User: My target is a PemK-like protein: MNSMTLMRRFILRDNSSLVGTIKSSRMPYYDVSTSSIKFKARPVLILKAENESGFSDFTVLPISSISKKKNIDPKFDVEVPKNMYPLLQLTKDECYIRCGKFMTIHQNDLGIPEISNLKDSYPDLWEHIISLAKEYISDVK
The starting antibody Fv is: VH: QVQLQESGPGLVKPSQTLSLTCSFSGFPFTFKSERIGWIRQPSGKGLEWLAHIWASDDKDYNPSLKSRLTISKDTSKNQVSLKITSVTAADTAVYFCARYQGGDPYLNSWGQGTLVTVSS VL: DIQMTQSTSSLSASVGDRVTITCRASQSVYSRVNWYQQKPGKAVKLLIYWATIRASGVPSRFSGSGSGTDYTLTISSLQQEDFATYFCQQNDGPPWTFGQGTKLEIK

A model of the two together, with the target as the first chain:
Amino acid sequence: MNSMTLMRRFILRDNSSLVGTIKSSRMPYYDVSTSSIKFKARPVLILKAENESGFSDFTVLPISSISKKKNIDPKFDVEVPKNMYPLLQLTKDECYIRCGKFMTIHQNDLGIPEISNLKDSYPDLWEHIISLAKEYISDVK
Amino acid sequence: QVQLQESGPGLVKPSQTLSLTCSFSGFPFTFKSERIGWIRQPSGKGLEWLAHIWASDDKDYNPSLKSRLTISKDTSKNQVSLKITSVTAADTAVYFCARYQGGDPYLNSWGQGTLVTVSS
Amino acid sequence: DIQMTQSTSSLSASVGDRVTITCRASQSVYSRVNWYQQKPGKAVKLLIYWATIRASGVPSRFSGSGSGTDYTLTISSLQQEDFATYFCQQNDGPPWTFGQGTKLEIK
Repeated sequence: MNSMTLMRRFILRDNSSLVGTIKSSRMPYYDVSTSSIKFKARPVLILKAENESGFSDFTVLPISSISKKKNIDPKFDVEVPKNMYPLLQLTKDECYIRCGKFMTIHQNDLGIPEISNLKDSYPDLWEHIISLAKEYISDVK
Repeated sequence: QVQLQESGPGLVKPSQTLSLTCSFSGFPFTFKSERIGWIRQPSGKGLEWLAHIWASDDKDYNPSLKSRLTISKDTSKNQVSLKITSVTAADTAVYFCARYQGGDPYLNSWGQGTLVTVSS
Repeated sequence: DIQMTQSTSSLSASVGDRVTITCRASQSVYSRVNWYQQKPGKAVKLLIYWATIRASGVPSRFSGSGSGTDYTLTISSLQQEDFATYFCQQNDGPPWTFGQGTKLEIK
């Protein structure tokens, strides 16, 4: 492979450095109206890389707008209003980091560039999210 | 609202340096995930990505052209510039600047393009 | 470099037709394919990204599909304003290469 600097930004990045970042993701969903699997782009917060370097899956929390209030978990859905957290660069005003909705995402379903770095920009928020995620897991038996 | 507009010399003689400017508005261009790139299109041909610059001032170039390209920005003027050295007729094209938003790998806002002709 | 080939350079169709434009990558690109619309004198417009996801404000008659090396853009019912040139682009590996374009002519 050509060792040009272009590749270093998109291929040679240490996977552990992605922890705490927000990336776009390609997520499947079932569309009841067409009875088929469709895809949408959704921001995710990266919690863990399965491999420190090279090809990896990632443990993530989805970030979404929750249109129905009854679907909001008052404890595990952390609101991140755009006006309070502008450095997250989320496009919608009413987003939630869903700390109880862990997902494993293949590297090929993540956007290559990062959207933002939550851990660096909002370290108190990061610690809060991690605490909630750990609490959620503690109830798994 | 996001706007980008290219400006350039129109006509450049062979062996000279082509200088292009992209003036932008409607976004602050301050976050790591933001970048502005240059794409060109020779007449009747396809699109060729040239370079992009990140808000952090990091730069990436098309390897086939890297030795001739310099991308830079002036944040005080909301401008991104591209220089192409030692031009030939092969550099005759419409030149576009465009924006990537939110770390996404696609160009979601484009300028209208500016024609540059390399001719004696 | 990853080559993107649009085998059809020009295509004629009538208003109301279903139109399919194809794009082939020289290697698997894992659905990291975008589609753009170019009209003379206007800014290029993003239509589809990640092979299947419509960009904001793009009419539902536009859809994308494909996997591996083979990708398609479909216009389900062609409208007068869809007269344009359409480009695919891969963003799996730099440089971010484009197809040569397919010009859609409405008759």
Where do they meet?

Model: The heavy chain faces target helix residues L6, R9 and F10, along with L87, Q89, P113 and I115. The light chain mainly covers the Q107–I112 loop segment and strand residues S24–R26 and F39–A41. Binder residues carry H: or L:, target residues have no prefix, and numbering is sequential along each chain. All structures and binding changes here are computed, not measured.

User: L:W50 lies against S24–R26 and D109–G111. Is L:W50Y likely to gain or lose affinity?

Model: Likely to lose a great deal. The variant has no reliable pose. Tyrosine may be too small to bridge strand and loop from CDR-L2.

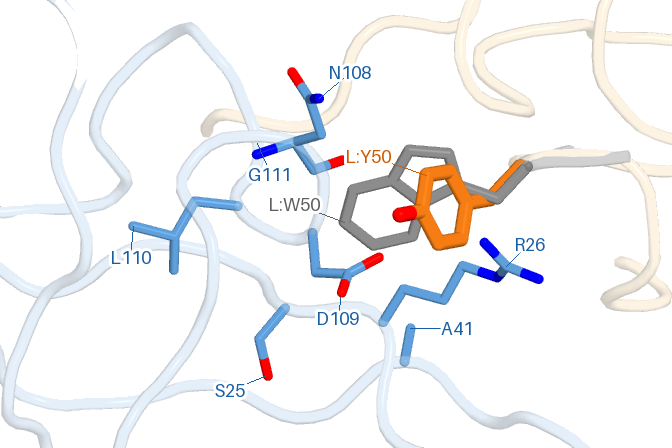
L:W50Y overlaid on the reference pose near S25, R26 and L110, with the old side chain gray, the new orange and target residues blue. Only one of the repeated predictions is pictured each time, with dashes for its possible hydrogen bonds; the text counts only contacts that most of the models share.

User: Framework residue L:Y49 contacts A41. Imagine changing only this, with L:Y49N. How would affinity compare?

Model: It is predicted to be lower than the reference's. Placement becomes uncertain, perhaps because the short, polar asparagine cannot replace the ring's packing.

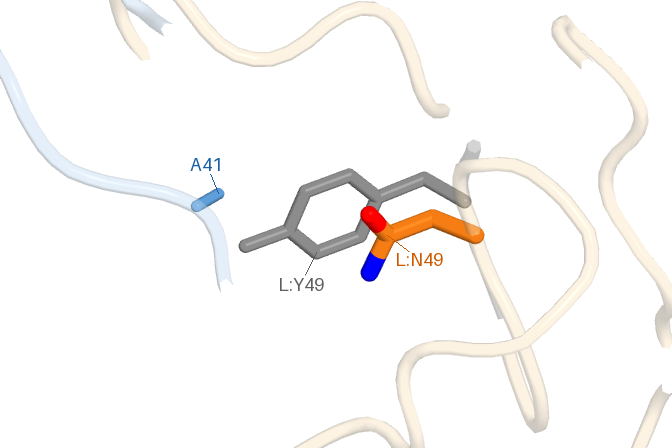
L:Y49N beside target A41.

User: H:S33, in CDR-H1, hydrogen-bonds to Q89 and the I115 backbone. Which way does H:S33F shift affinity?

Model: Downward; it likely drops sharply. No convincing complex emerges, suggesting too little room for a phenyl ring beside I115.

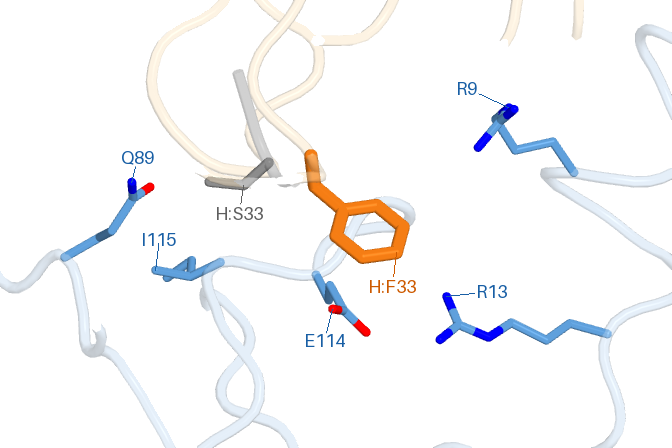
H:S33F overlaid on the reference pose near Q89 and I115.

User: I only have budget for improvements. Does L:W50Q, replacing the tryptophan between strand and loop, qualify?

Model: It doesn't; predicted binding falls steeply, with no dependable pose. Since tyrosine also fails, the broad indole surface probably matters.

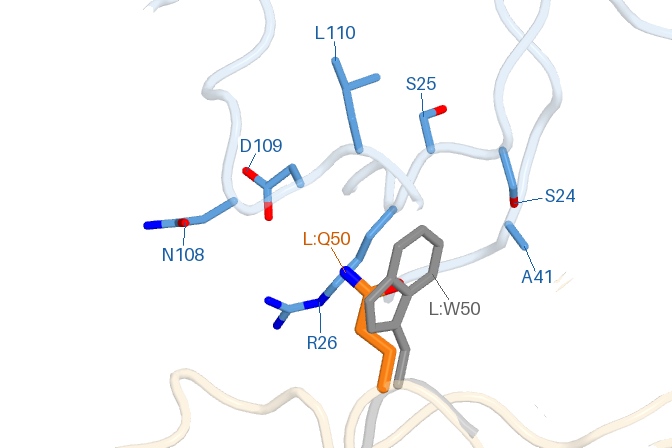
L:W50Q overlaid on the reference pose near S24–R26 and L110.

User: L:I53, in CDR-L2, rests on F39, K40 and A41. Assess L:I53W.

Model: It is likely to lose much of its affinity. The binding arrangement is unresolved; tryptophan probably crowds a strand that accommodates the smaller isoleucine.

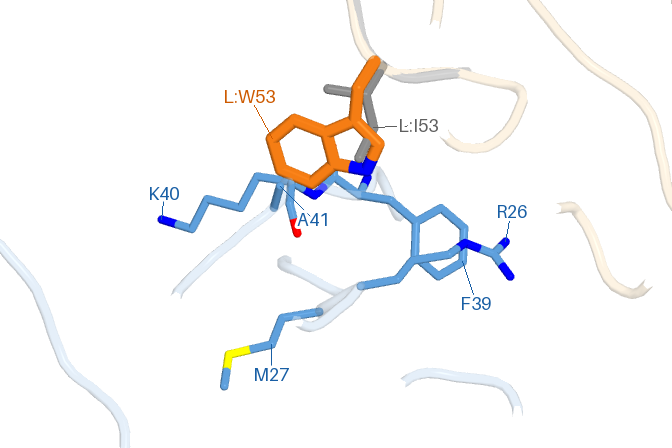
L:I53W overlaid on the reference pose near F39–A41.

User: L:Y30, in CDR-L1, leans on N108. How would a variant with only L:Y30H compare?

Model: Its predicted affinity is far higher, making it the reference. Histidine keeps the N108 contact, while H:K66 now meets N2 and L:P94 reaches F10. The smaller polar ring may let the Fv settle better against the helix.

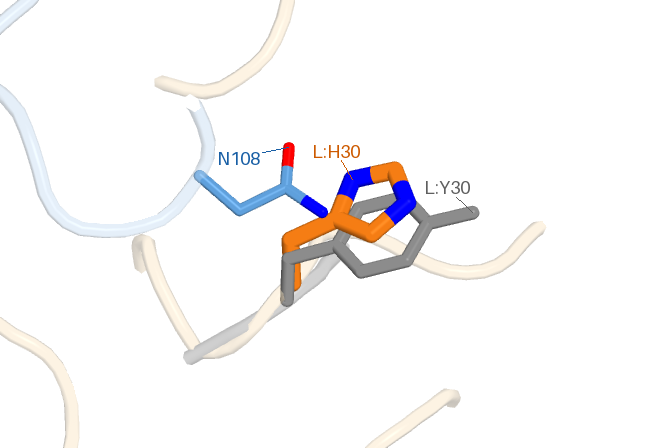
L:Y30H beside target N108.

User: L:D92, in CDR-L3, grazes I112. Predict the direction for L:D92F.

Model: Downward; affinity likely drops greatly, and no trustworthy pose remains. So slight a contact doesn't explain this, though aspartate might support the binder's own loop.

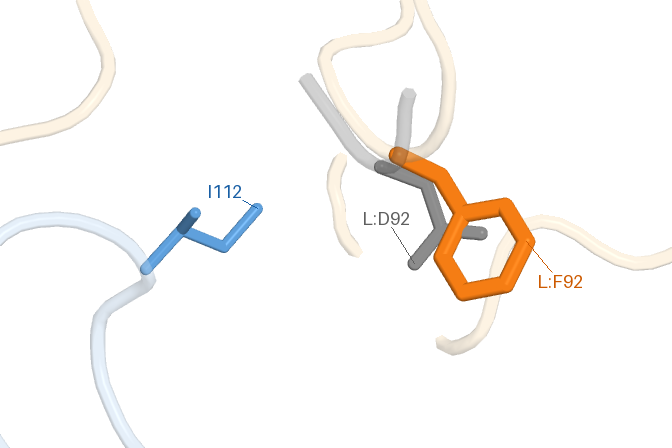
L:D92F beside target I112.

User: H:S33 still hydrogen-bonds to Q89 and the I115 backbone. Does H:S33V merit my budget?

Model: It doesn't; predicted binding is flat, so serine stays. Valine touches I115 without those hydrogen bonds. Elsewhere, L:W50 and L:T52 gain hydrogen bonds to R26, L:T52 meets F39, and L:P94 leaves F10 and I11. These changes may cancel out.

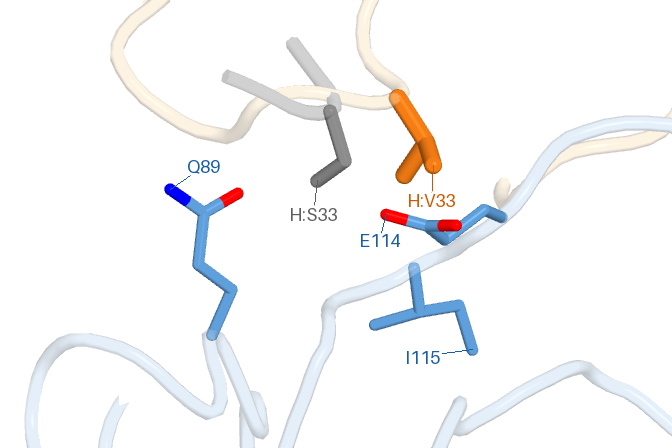
H:S33V near Q89, E114 and I115.

User: H:G102, in CDR-H3, only brushes I115. Is H:G102P likely to gain or lose affinity?

Model: Likely to gain, and it becomes the reference. Proline also hardly reaches I115, so contacts don't explain the gain. Its ring may stiffen the loop in a useful shape.

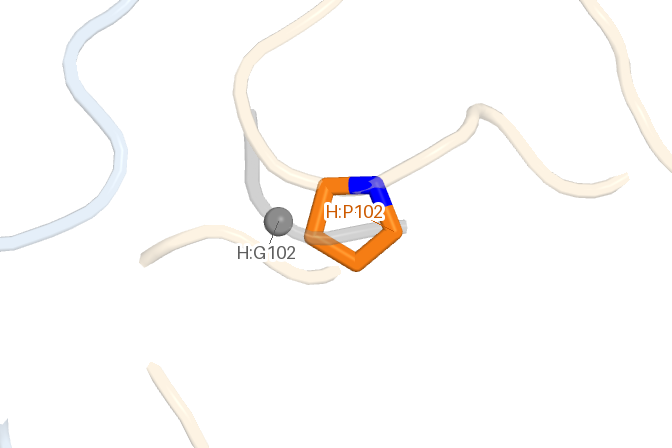
H:G102P, with no target residue near enough to draw.

User: L:R32, in CDR-L1, hydrogen-bonds to the backbones of Q107, N108 and L110 and lies against N108 and I112. How would L:R32L compare?

Model: Expected affinity is far below the reference's, and the pose is uncertain. Leucine's side chain cannot donate hydrogen bonds to backbone carbonyls, so an anchor is probably lost.

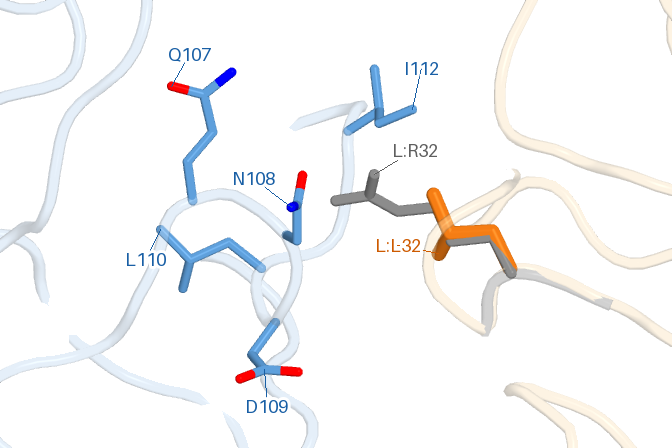
L:R32L overlaid on the reference pose near Q107, N108 and L110.

User: Which way does affinity move if L:R32W replaces that same backbone-binding arginine?

Model: Likely far downward, again without a credible pose. Bulk and a single indole NH apparently cannot substitute for arginine's reach, charge and multiple donors.

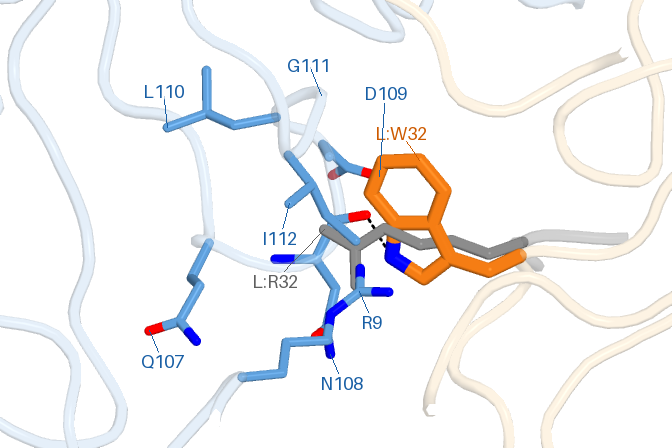
L:R32W beside the Q107–I112 segment.

User: L:P94, in CDR-L3, nestles against L6, F10 and I11. Does L:P94L qualify as an improvement?

Model: It doesn't; modelled binding weakens greatly. Leucine finds no consistent contact, H:W49 leaves L6, and H:H52 and H:W54 leave F10. Proline's compact ring may hold the turn facing this helix.

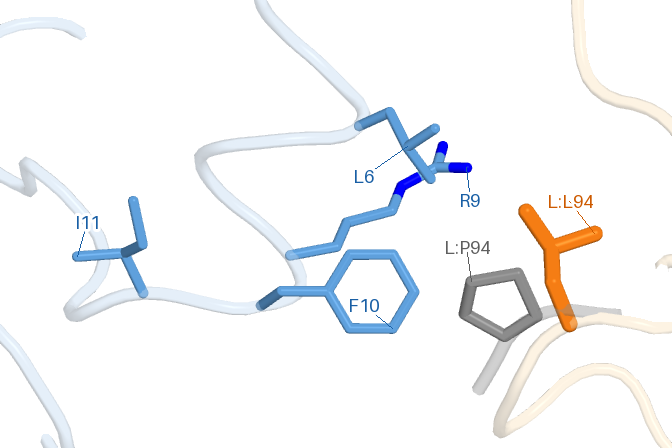
L:P94L near L6, F10 and I11.

User: H:D60, in CDR-H2, contacts L6 and forms a salt bridge with R9. Assess H:D60F.

Model: A large affinity loss is likely. Phenylalanine keeps L6 but loses R9, and the same helix contacts of H:W49, H:H52 and H:W54 disappear. A bulky, uncharged ring probably suits this spot poorly.

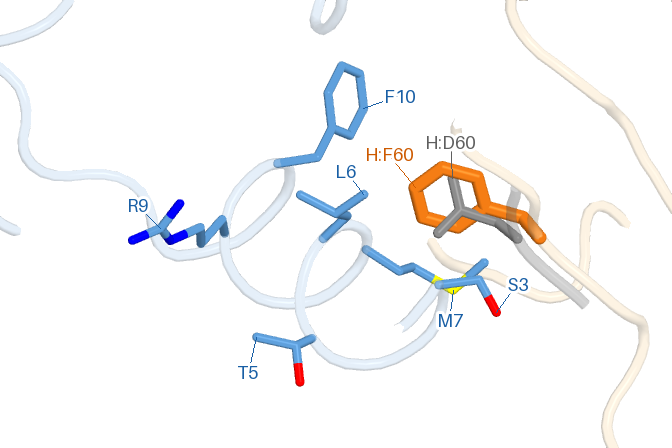
H:D60F near L6, R9 and F10.

User: H:P105, in CDR-H3, skims P113. Imagine the reference with just H:P105D.

Model: Predicted affinity is higher, so this edit is carried forward. Aspartate sits more fully against P113, perhaps because the backbone is freer. H:W49, H:H52 and H:W54 lose their L6 and F10 contacts here too, so those losses alone are unlikely to explain the previous two setbacks.

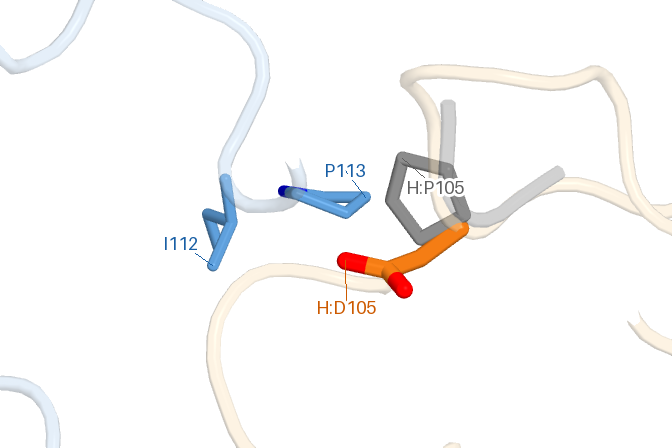
H:P105D near I112 and P113.

User: L:T52, in CDR-L2, lightly touches R26 and F39. Predict the direction for L:T52S.

Model: Neither direction; affinity is likely unchanged, and threonine stays. Serine only brushes F39, suggesting the extra methyl contributes little.

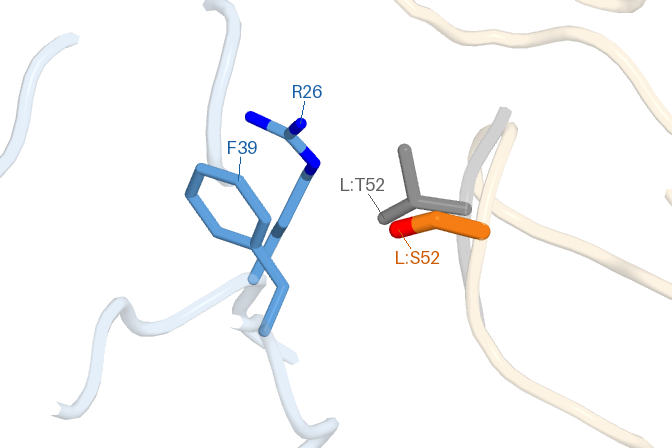
L:T52S near R26 and F39.

User: H:S33 now hydrogen-bonds to Q89 and rests against I115. Is H:S33A worth funding?

Model: No; computed binding holds level, so the reference stands. Alanine keeps I115 and loses the Q89 bond, while H:G103 gains a backbone hydrogen bond with S24. Taken with valine and phenylalanine, this suggests small size matters more than the hydroxyl.

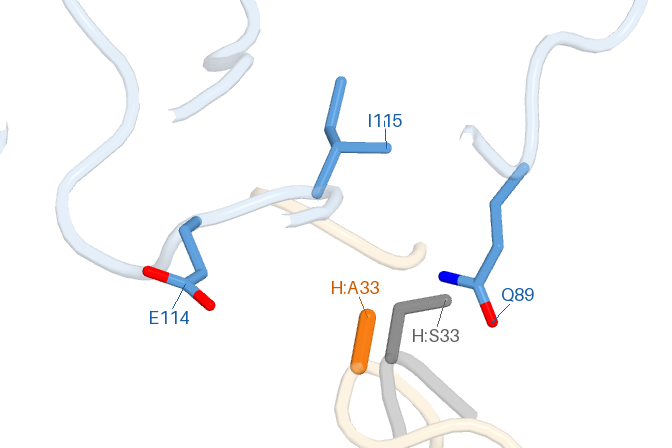
H:S33A near Q89, E114 and I115.

User: H:G103, in CDR-H3, makes glancing contact with S24 and G111–I115. Would H:G103L gain or lose affinity?

Model: It likely loses heavily, leaving no reliable pose. Glycine lies close to so much target surface that there may be no space for leucine, or the loop may need glycine's backbone freedom.

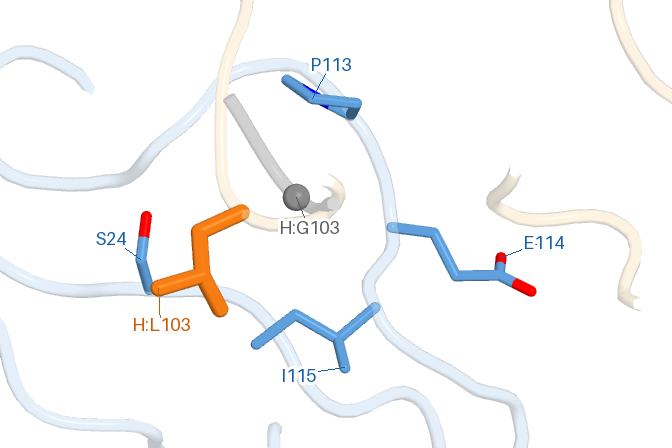
H:G103L near S24 and P113–I115.

User: Which design comes out best overall?

Model: L:Y30H+H:G102P+H:P105D, which has a confidently modelled interface and far better predicted binding than the start: VH: QVQLQESGPGLVKPSQTLSLTCSFSGFPFTFKSERIGWIRQPSGKGLEWLAHIWASDDKDYNPSLKSRLTISKDTSKNQVSLKITSVTAADTAVYFCARYQPGDDYLNSWGQGTLVTVSS VL: DIQMTQSTSSLSASVGDRVTITCRASQSVHSRVNWYQQKPGKAVKLLIYWATIRASGVPSRFSGSGSGTDYTLTISSLQQEDFATYFCQQNDGPPWTFGQGTKLEIK

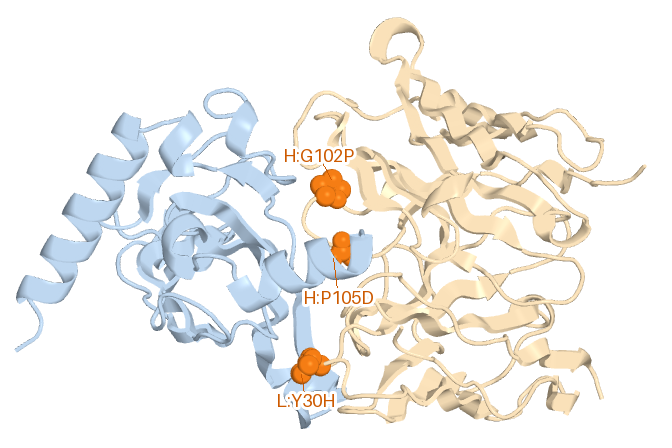
The final complex, with the target pale blue, the binder pale orange and side chains differing from the start as orange spheres.

User: What does this target want from a binder?

Model: The predictions favor a light-chain core: arginine at L:32 bonding to the target loop's backbone, tryptophan at L:50 spanning strand and loop, tyrosine at L:49 against A41, and isoleucine at L:53 along F39–A41. Histidine is preferred to tyrosine at L:30 beside N108. Facing L6, they favor proline at L:94 and aspartate at H:60, although the R9 salt bridge is absent from the final model.

In CDR-H3, they favor proline at H:102, glycine at H:103 and aspartate at H:105 against P113. H:33 should stay small, with serine, alanine and valine comparable. H:F31 on L87 and Q89, H:W54 on P113 and H:D104 bonding to S24 complete the modelled interface, but no variant tests them.

The predictions argue against replacing the arginine or shrinking the L:49 and L:50 aromatics, and against bulkier hydrophobic residues at H:33, H:60, H:103, L:53, L:92 or L:94, even where the existing contact looks slight.